The binder covers a patch of superoxide dismutase from Halomonas where several surface loops run between short stretches of helix and strand. The patch offers exposed backbone for hydrogen bonds, along with a mix of hydrophobic and charged side chains. The binder is a 91-residue minibinder with three helices.

Target sequence: MTLMAFELPALPYDRNALEPHLSAEALNHHYGRIHRSHVTALNALVEGTALRGKSLEEILNVSFGRTFAQAAEVWNHAFYWHCLTPKGDGEPTGALADALNRAFGDISTFQQAFHVSAMNNESAGWTWLLRSGNDSVEILNTGHGDTPIAHGRVPLLAFDVHEHAYAVDYGDSRRCYLESLWKVINWDFIAQSFTTP

Starting binder: MSVYFNFEDDFQYQIEKFEKFRKRPSPTEKDDYEALQFYLHMLRRLLGSLLLLIENPDDPHAEEQIRRVIEFYKAVAEEVKRIIKRIKRRR

A model of the two together, with the target as the first chain:
Amino acid sequence: MTLMAFELPALPYDRNALEPHLSAEALNHHYGRIHRSHVTALNALVEGTALRGKSLEEILNVSFGRTFAQAAEVWNHAFYWHCLTPKGDGEPTGALADALNRAFGDISTFQQAFHVSAMNNESAGWTWLLRSGNDSVEILNTGHGDTPIAHGRVPLLAFDVHEHAYAVDYGDSRRCYLESLWKVINWDFIAQSFTTP
Amino acid sequence: MSVYFNFEDDFQYQIEKFEKFRKRPSPTEKDDYEALQFYLHMLRRLLGSLLLLIENPDDPHAEEQIRRVIEFYKAVAEEVKRIIKRIKRRR
């Protein structure tokens, strides 16, 4: 696939599957227009250049500026959709739960700390849960056009806190969006990412 | 072959990101370590870009672009040095 243009990946679920927490209208906008626009922009930036044919991760390792920013947003959005699930009534278990309990005390305190970090992300961007070492986790904010994988970090969970992520359903209320997102979190995906070598 | 579709746009964008990030408050040692990670990985990417520019010498703008990336690399490296000094003072 390194010789082909980048494509918008298929969503892991139907566009209405995250209702009532994220509407089909919100996903049509966020996935169908915003994520797609990043893919289109990245393709335009690499065409006819020495970057054509490189993987997304290769570009993230050797580019800067707007080219890097578009590659980061393409990667982050693809990851974000996998962080969500229509079957979001689970809880963290196993090694992931142990790491969250060690770092934060309990899951409720973790969620509160994550919410605070996400609300404090003034640049509009992303709030991440990251693996730290083999058995630890930590929270990190990035701004628009940045990604933890370009910093040698291992992401476990991403919340998109750009206004485009929540305006359709929640208007100006990032708070309400963040509270609703916990209802659709894919804890199994996070746990797999945590234990993957 | 050119490395960048529009070098000036990418370069200016990167400078603005650097300047905005540099002005962020860094009240704790954790903030300083996060800043170090940000800058060190930016240096790594700038080096990667220099290698690509060198590998594409037929681009008539490559020499100027290399010079500009080197100067920016130096500016980022100076910021790393300032943060390292600040971390040492906190200890």

All structures and binding changes here come from computation, and no measurement has confirmed them.

At the start, the binder's N-terminal loop lies along target L45, T49 and A50. Helix 1 meets the target's F64 to A69 segment, and helix 2 reaches from L140 and H151 across to V62. Each trial makes mutations in the baseline, the best design so far, and is compared with it. Mutations always refer to the binder.

In trial 1, what happens with V3F in the N-terminal loop and E34D in helix 2?

Prediction: Binding is much weaker. Binder F3 only grazes target T49, A50 and L51, as valine did, and brushes V62. The shorter D34 leaves target L140 and forms a salt bridge with R153, but also sits near the like-charged E138. Either an ill-fitting ring or that repulsion could contribute.

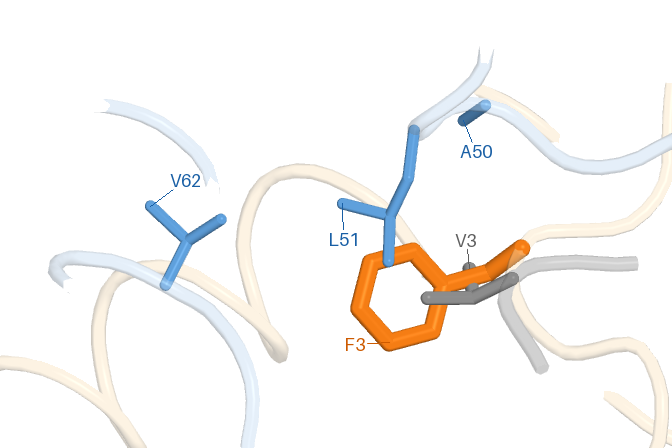
V3F beside target A50, L51 and V62, with the old side chain gray, the new one orange and target residues blue. Each close-up shows one of several predicted models, with close polar atoms joined by dashes; a bond that most other predictions lack is treated as absent in the text.

What do F5M in the loop and F7N in helix 1 do in trial 2?

Prediction: Computed binding falls sharply, and the binder cannot be placed reliably. In the baseline, its F5 rests on target L45 and its F7 on target F64. Both rings go at once, and polar asparagine is probably a poor partner for an aromatic surface.

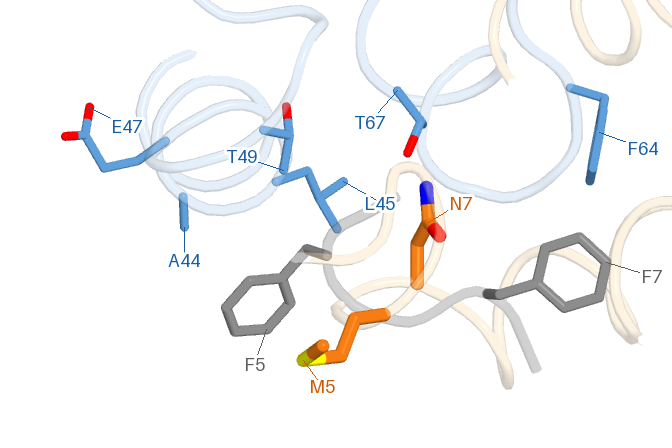
F7N and F5M laid onto the earlier pose, near target L45, F64 and T67.

Trial 3 pairs F7N with Q37S in helix 2. How does this version fare?

Prediction: Binding is far weaker, again without a trustworthy pose. Binder Q37 only skims target H151 in the baseline, so it has little contact to lose. Suspicion falls on the shared F7N, although it is never tested alone.

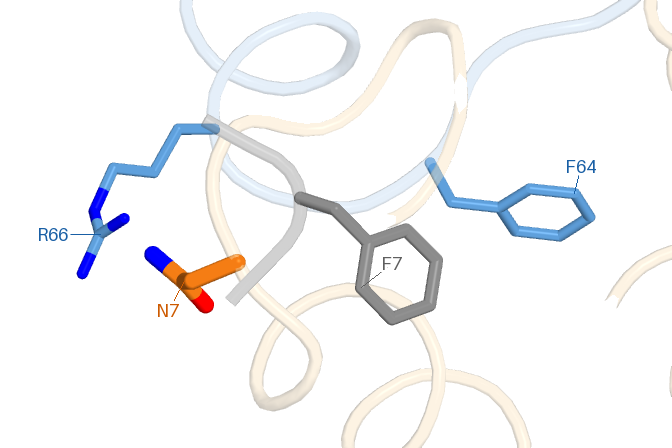
F7N with target F64 and R66.

What follows when trial 4 combines E34D and S49A, both in helix 2?

Prediction: Binding is stronger. Binder D34 now makes no lasting target contact. A49 gives up serine's hydrogen bond to the target V62 backbone but stays against F64, while binder V3 and Y4 settle onto target A50 and L51. A small, nonpolar, helix-friendly alanine may suit this spot, though the two effects are not separated. Both mutations enter the baseline.

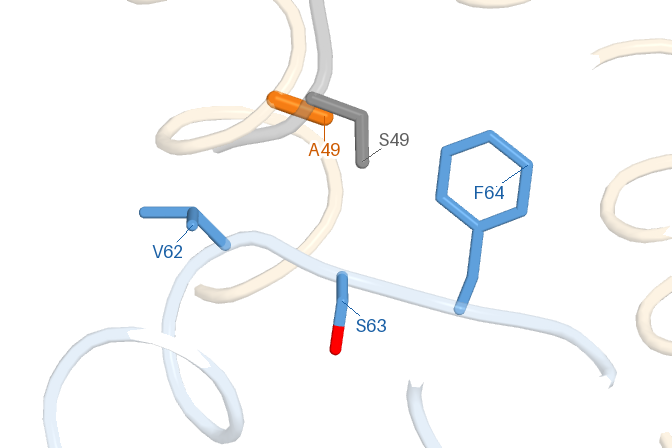
S49A with target V62, S63 and F64.

How does helix 2 respond to Q37S and F38L in trial 5?

Prediction: Binding is about the same, so the baseline stays. Binder S37 still skims target H151, and L38 leans on that histidine where phenylalanine only brushed it. Elsewhere, binder D10 loses its bond to the target T67 backbone, so gains and losses may cancel.

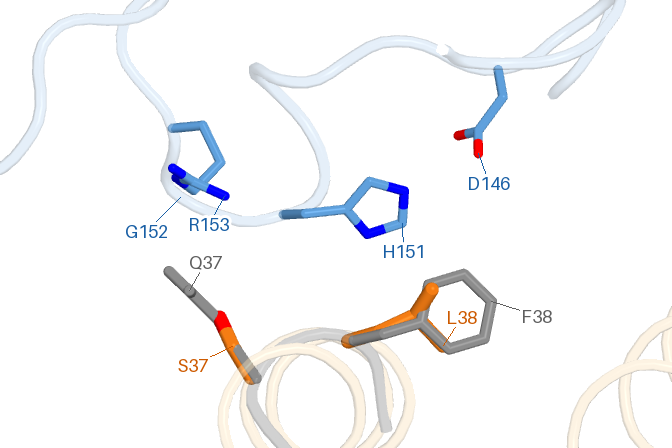
F38L and Q37S near target D146, H151 and R153.

Trial 6 brings F5R to the loop and R45Q to helix 2. Which way does binding move?

Prediction: It becomes stronger. Binder R5 keeps phenylalanine's contact with target L45, adds T49 and hydrogen-bonds to the backbone of A44 and E47. Arginine can do both jobs because it has a hydrocarbon stem and a polar tip. Q45 stays on target F68 but lets go of N61 and the S63 backbone. The gain belongs to the pair, and both are carried forward.

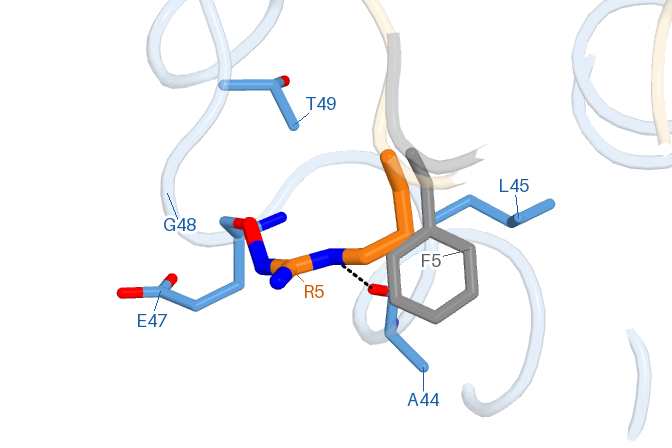
F5R among target A44, L45, E47 and T49.

What comes of V3M in the loop and A49W in helix 2 in trial 7?

Prediction: The pair makes predicted binding much weaker. Binder M3 rests on target A50, and W49 touches F64 as alanine did. However, binder Y4 loses F64 and R5 loses L45. The bulky tryptophan may crowd the groups around F64, though methionine could also disturb the loop.

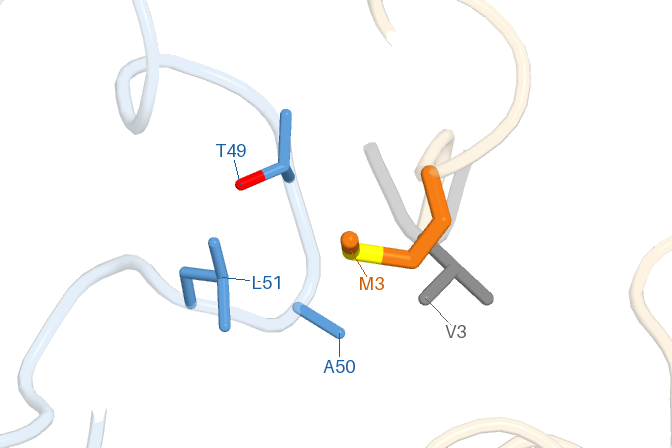
V3M beside target T49, A50 and L51.

In trial 8, what is the effect of F7M and D10K in helix 1?

Prediction: Binding drops steeply, and no dependable pose emerges. In the baseline, both binder residues touch target F64, and D10 hydrogen-bonds to the R66 and T67 backbone and to the T67 side chain. Lysine cannot accept hydrogen bonds as aspartate does, and it brings positive charge toward R66. The lost ring may add to the cost.

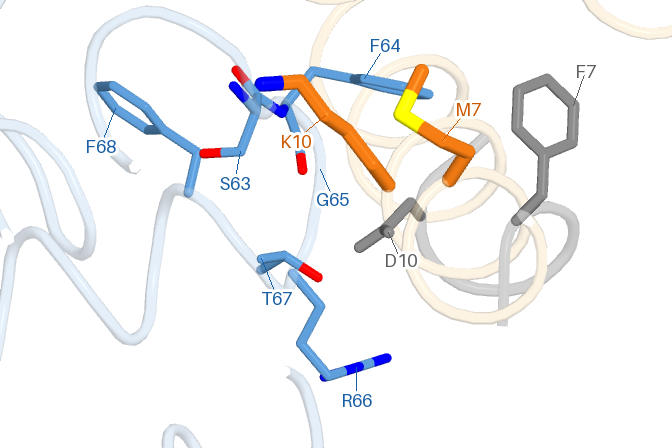
D10K and F7M laid onto the earlier pose, near target F64, R66 and T67.

Where do L40E and H41S, neighbors in helix 2, take the design in trial 9?

Prediction: They give stronger binding. Binder S41 trades histidine's contacts with target F68, A150 and H151 for a hydrogen bond to D146. E40 just reaches H151, where leucine had no regular partner. Binder V3 also gains a backbone bond with target A50, and K17 bonds to the H144 backbone, so the smaller serine may let the binder seat better. This pair joins the baseline.

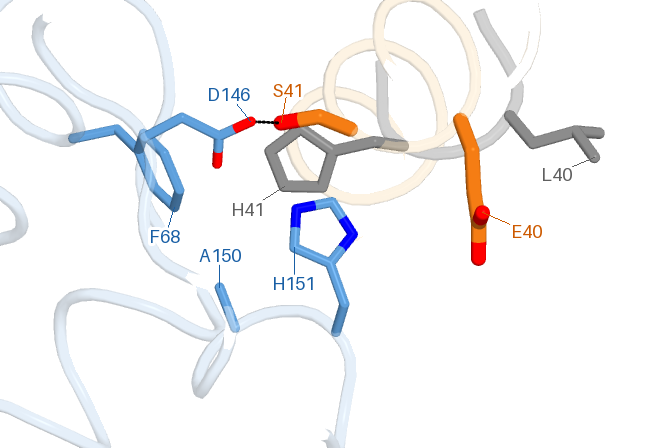
H41S and L40E near target F68, D146, A150 and H151.

Trial 10 makes F11K in helix 1 and E79D in helix 3. What is the result?

Prediction: Modelled binding is far weaker. Binder position 79 stays clear of the target with either residue. K11 still touches target F64, but it puts a charged chain where ring met ring. That is the likelier cause, although an effect of D79 on the binder's fold cannot be excluded.

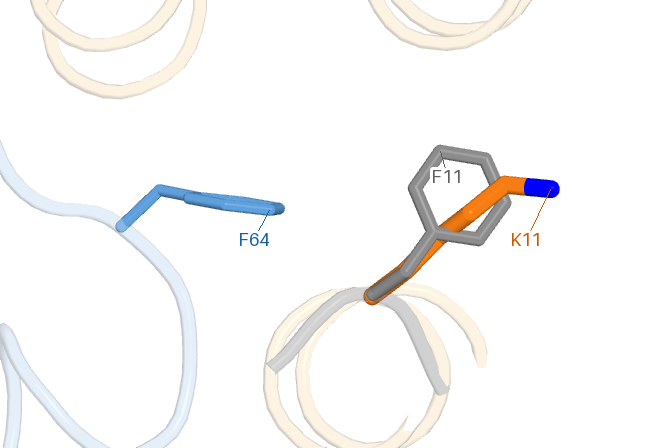
F11K beside target F64.

How do Q14Y and K17F in helix 1 play out in trial 11?

Prediction: Binding weakens greatly. Binder Y14 keeps the hydrogen bond to the target G65 backbone and adds contact with F64. F17 cannot replace lysine's bond to the H144 backbone, and binder S2 and V3 lose their backbone bonds with target A50. The added aromatic surface apparently does not make up for these losses.

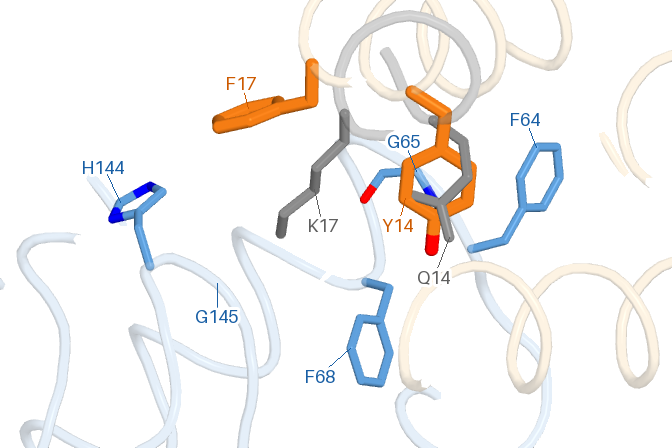
Q14Y and K17F near target F64, G65 and H144.

What changes with M1Q at the N-terminus and Y13W in helix 1 in trial 12?

Prediction: Binding is weaker. Binder Q1 keeps target G48 and T49 but loses methionine's contact with A50. W13 covers G65, R66 and A69 just as tyrosine did, so the larger ring finds no new partner. These small differences do not clearly explain the decline.

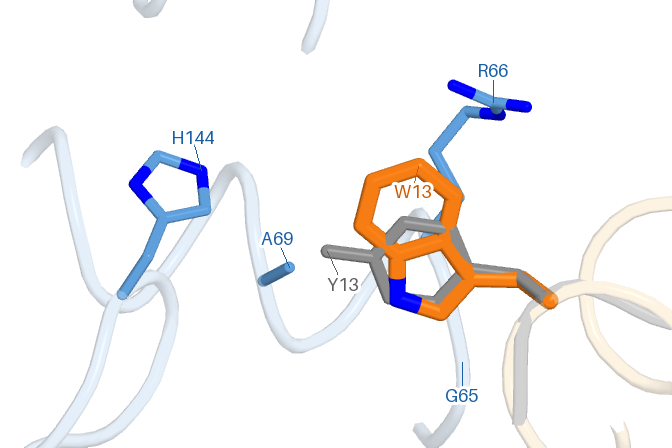
Y13W against target G65, R66 and A69.

For trial 13, what do F7L in helix 1 and Q37R in helix 2 yield?

Prediction: The outcome is weaker binding. Binder L7 still meets target F64, perhaps less snugly than a flat ring. R37 stays on target L140 but loses the hydrogen bond that glutamine makes to the N141 backbone in this baseline. Either change could be responsible.

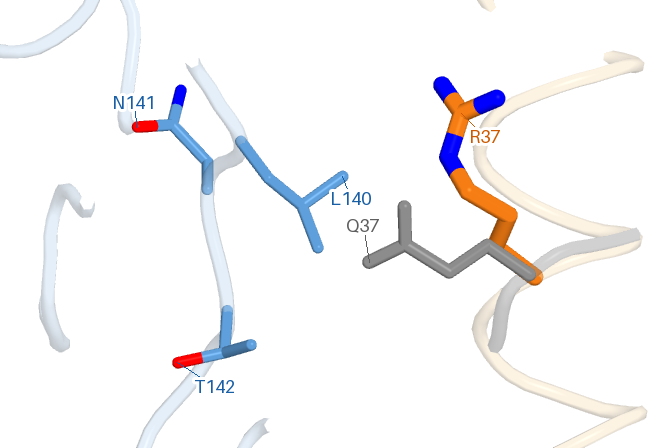
Q37R with target L140, N141 and T142.

Trial 14 puts R5M in the loop and S41D in helix 2. How does it compare?

Prediction: It is expected to bind far more weakly. Binder M5 touches target T49 but loses L45 and the backbone bonds to A44 and E47. D41 drops the bond to target D146 in favor of H151 and a salt bridge with R153. Repulsion from D146 may redirect the new carboxylate, and the salt bridge does not rescue the design.

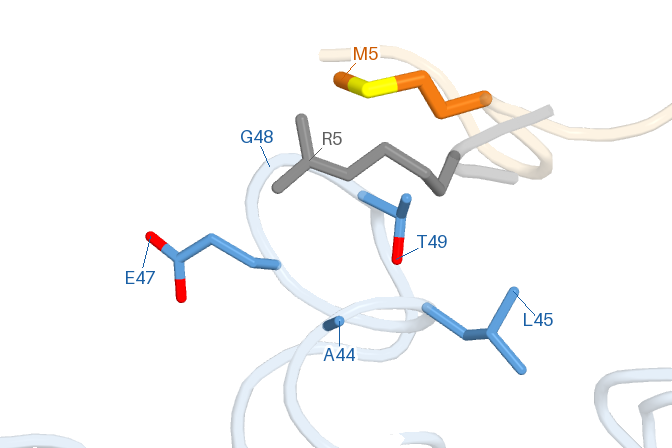
R5M among target A44, L45, E47 and T49.

What about R5D in the loop with E40L in helix 2, in trial 15?

Prediction: Binding is essentially unchanged, and the baseline stands. Binder D5 gives up arginine's contacts but touches target T49 and bonds to the A50 backbone, while binder N6 finds the L45 backbone. L40 makes no lasting contact. Neither R5 nor E40 seems essential, perhaps because the loop can find other backbone partners.

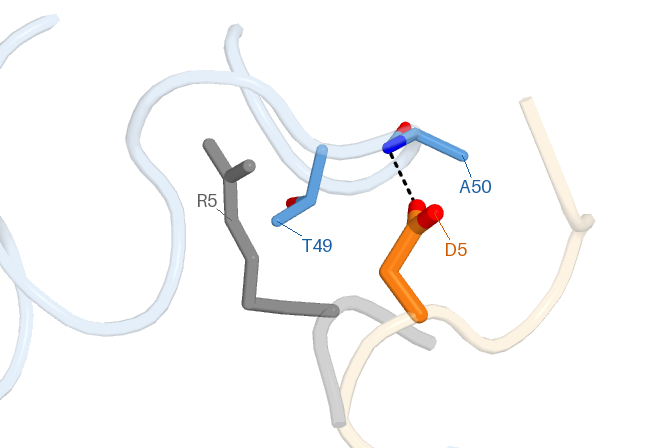
R5D near target T49 and A50, with the old binder laid onto the new pose.

In trial 16, how do D10N in helix 1 and Q45S in helix 2 affect binding?

Prediction: It is much weaker. Binder N10 keeps aspartate's hydrogen bonds but lacks its charge, which may matter beside target R66. The short S45 bonds to the target S63 backbone instead of G65 and no longer touches F64 or F68. Lost charge and lost packing are both plausible causes.

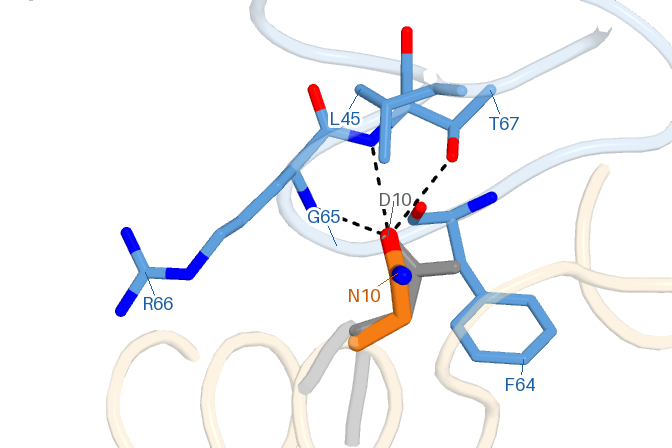
D10N with target F64, G65, R66 and T67.

What happens when trial 17 joins F7L in helix 1 to Q45W in helix 2?

Prediction: Computed binding is far weaker, and the binder adopts a different pose. Its L7 has no lasting contact, and W45 leaves target F64, G65 and F68, merely grazing S123. Since L7 stays on F64 in trial 13, tryptophan may be too large for the original site.

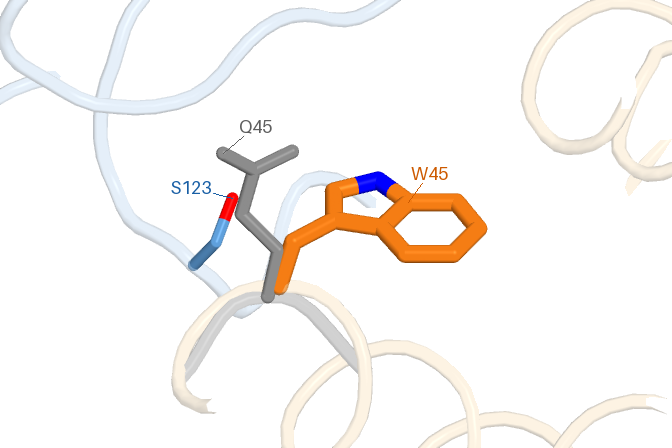
Q45W near target S123, with the old binder laid onto the new pose.

And what do Y13D in helix 1 and L52V in helix 2 bring in trial 18?

Prediction: They bring a large loss of predicted binding. Binder V52 keeps leucine's contact with target V62. D13 loses A69 and only brushes G65 and R66, despite a charge that complements the arginine. This surface probably needs the cover of a broad side chain.

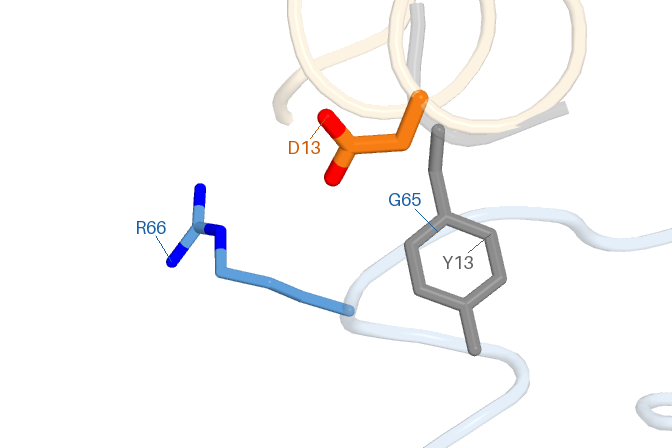
Y13D near target G65 and R66, with the old binder laid onto the new pose.

The best design overall comes from trial 9 and carries F5R, E34D, L40E, H41S, R45Q and S49A. Its predicted binding is far stronger than that of the starting binder, and its interface is modelled with confidence.

Final binder: MSVYRNFEDDFQYQIEKFEKFRKRPSPTEKDDYDALQFYESMLRQLLGALLLLIENPDDPHAEEQIRRVIEFYKAVAEEVKRIIKRIKRRR

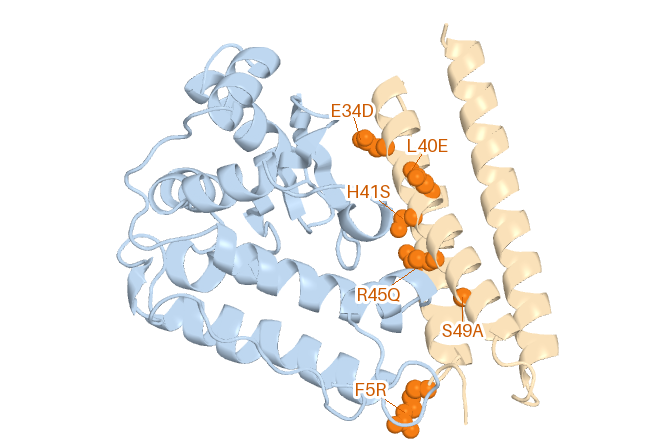
The final complex, with the target pale blue, the binder pale orange and side chains that differ from the start as orange spheres.

The predictions favor a binder built around target F64, with aromatic rings at binder positions 4, 7 and 11 and a small alanine at 49. Beside this cluster, they favor aspartate at binder 10 for target R66 and T67, tyrosine at 13 over G65 to A69, and glutamine at 45 against F64 and F68.

Around the edge, the favored contacts are mostly hydrogen bonds. Binder S2 and V3 pair with the backbone of target A50, and Q14, K17 and Q37 reach the backbone of G65, H144 and N141. A small serine at 41 suits target D146. Binder position 5 accommodates arginine or aspartate, each bonding to target backbone, and position 40 appears tolerant.

Because mutations come in pairs, these preferences remain inferences. The predictions argue against replacing the rings at binder 7 and 11, removing the charge at 10, placing aspartate at 13 or 41, and fitting tryptophan into 45 or 49.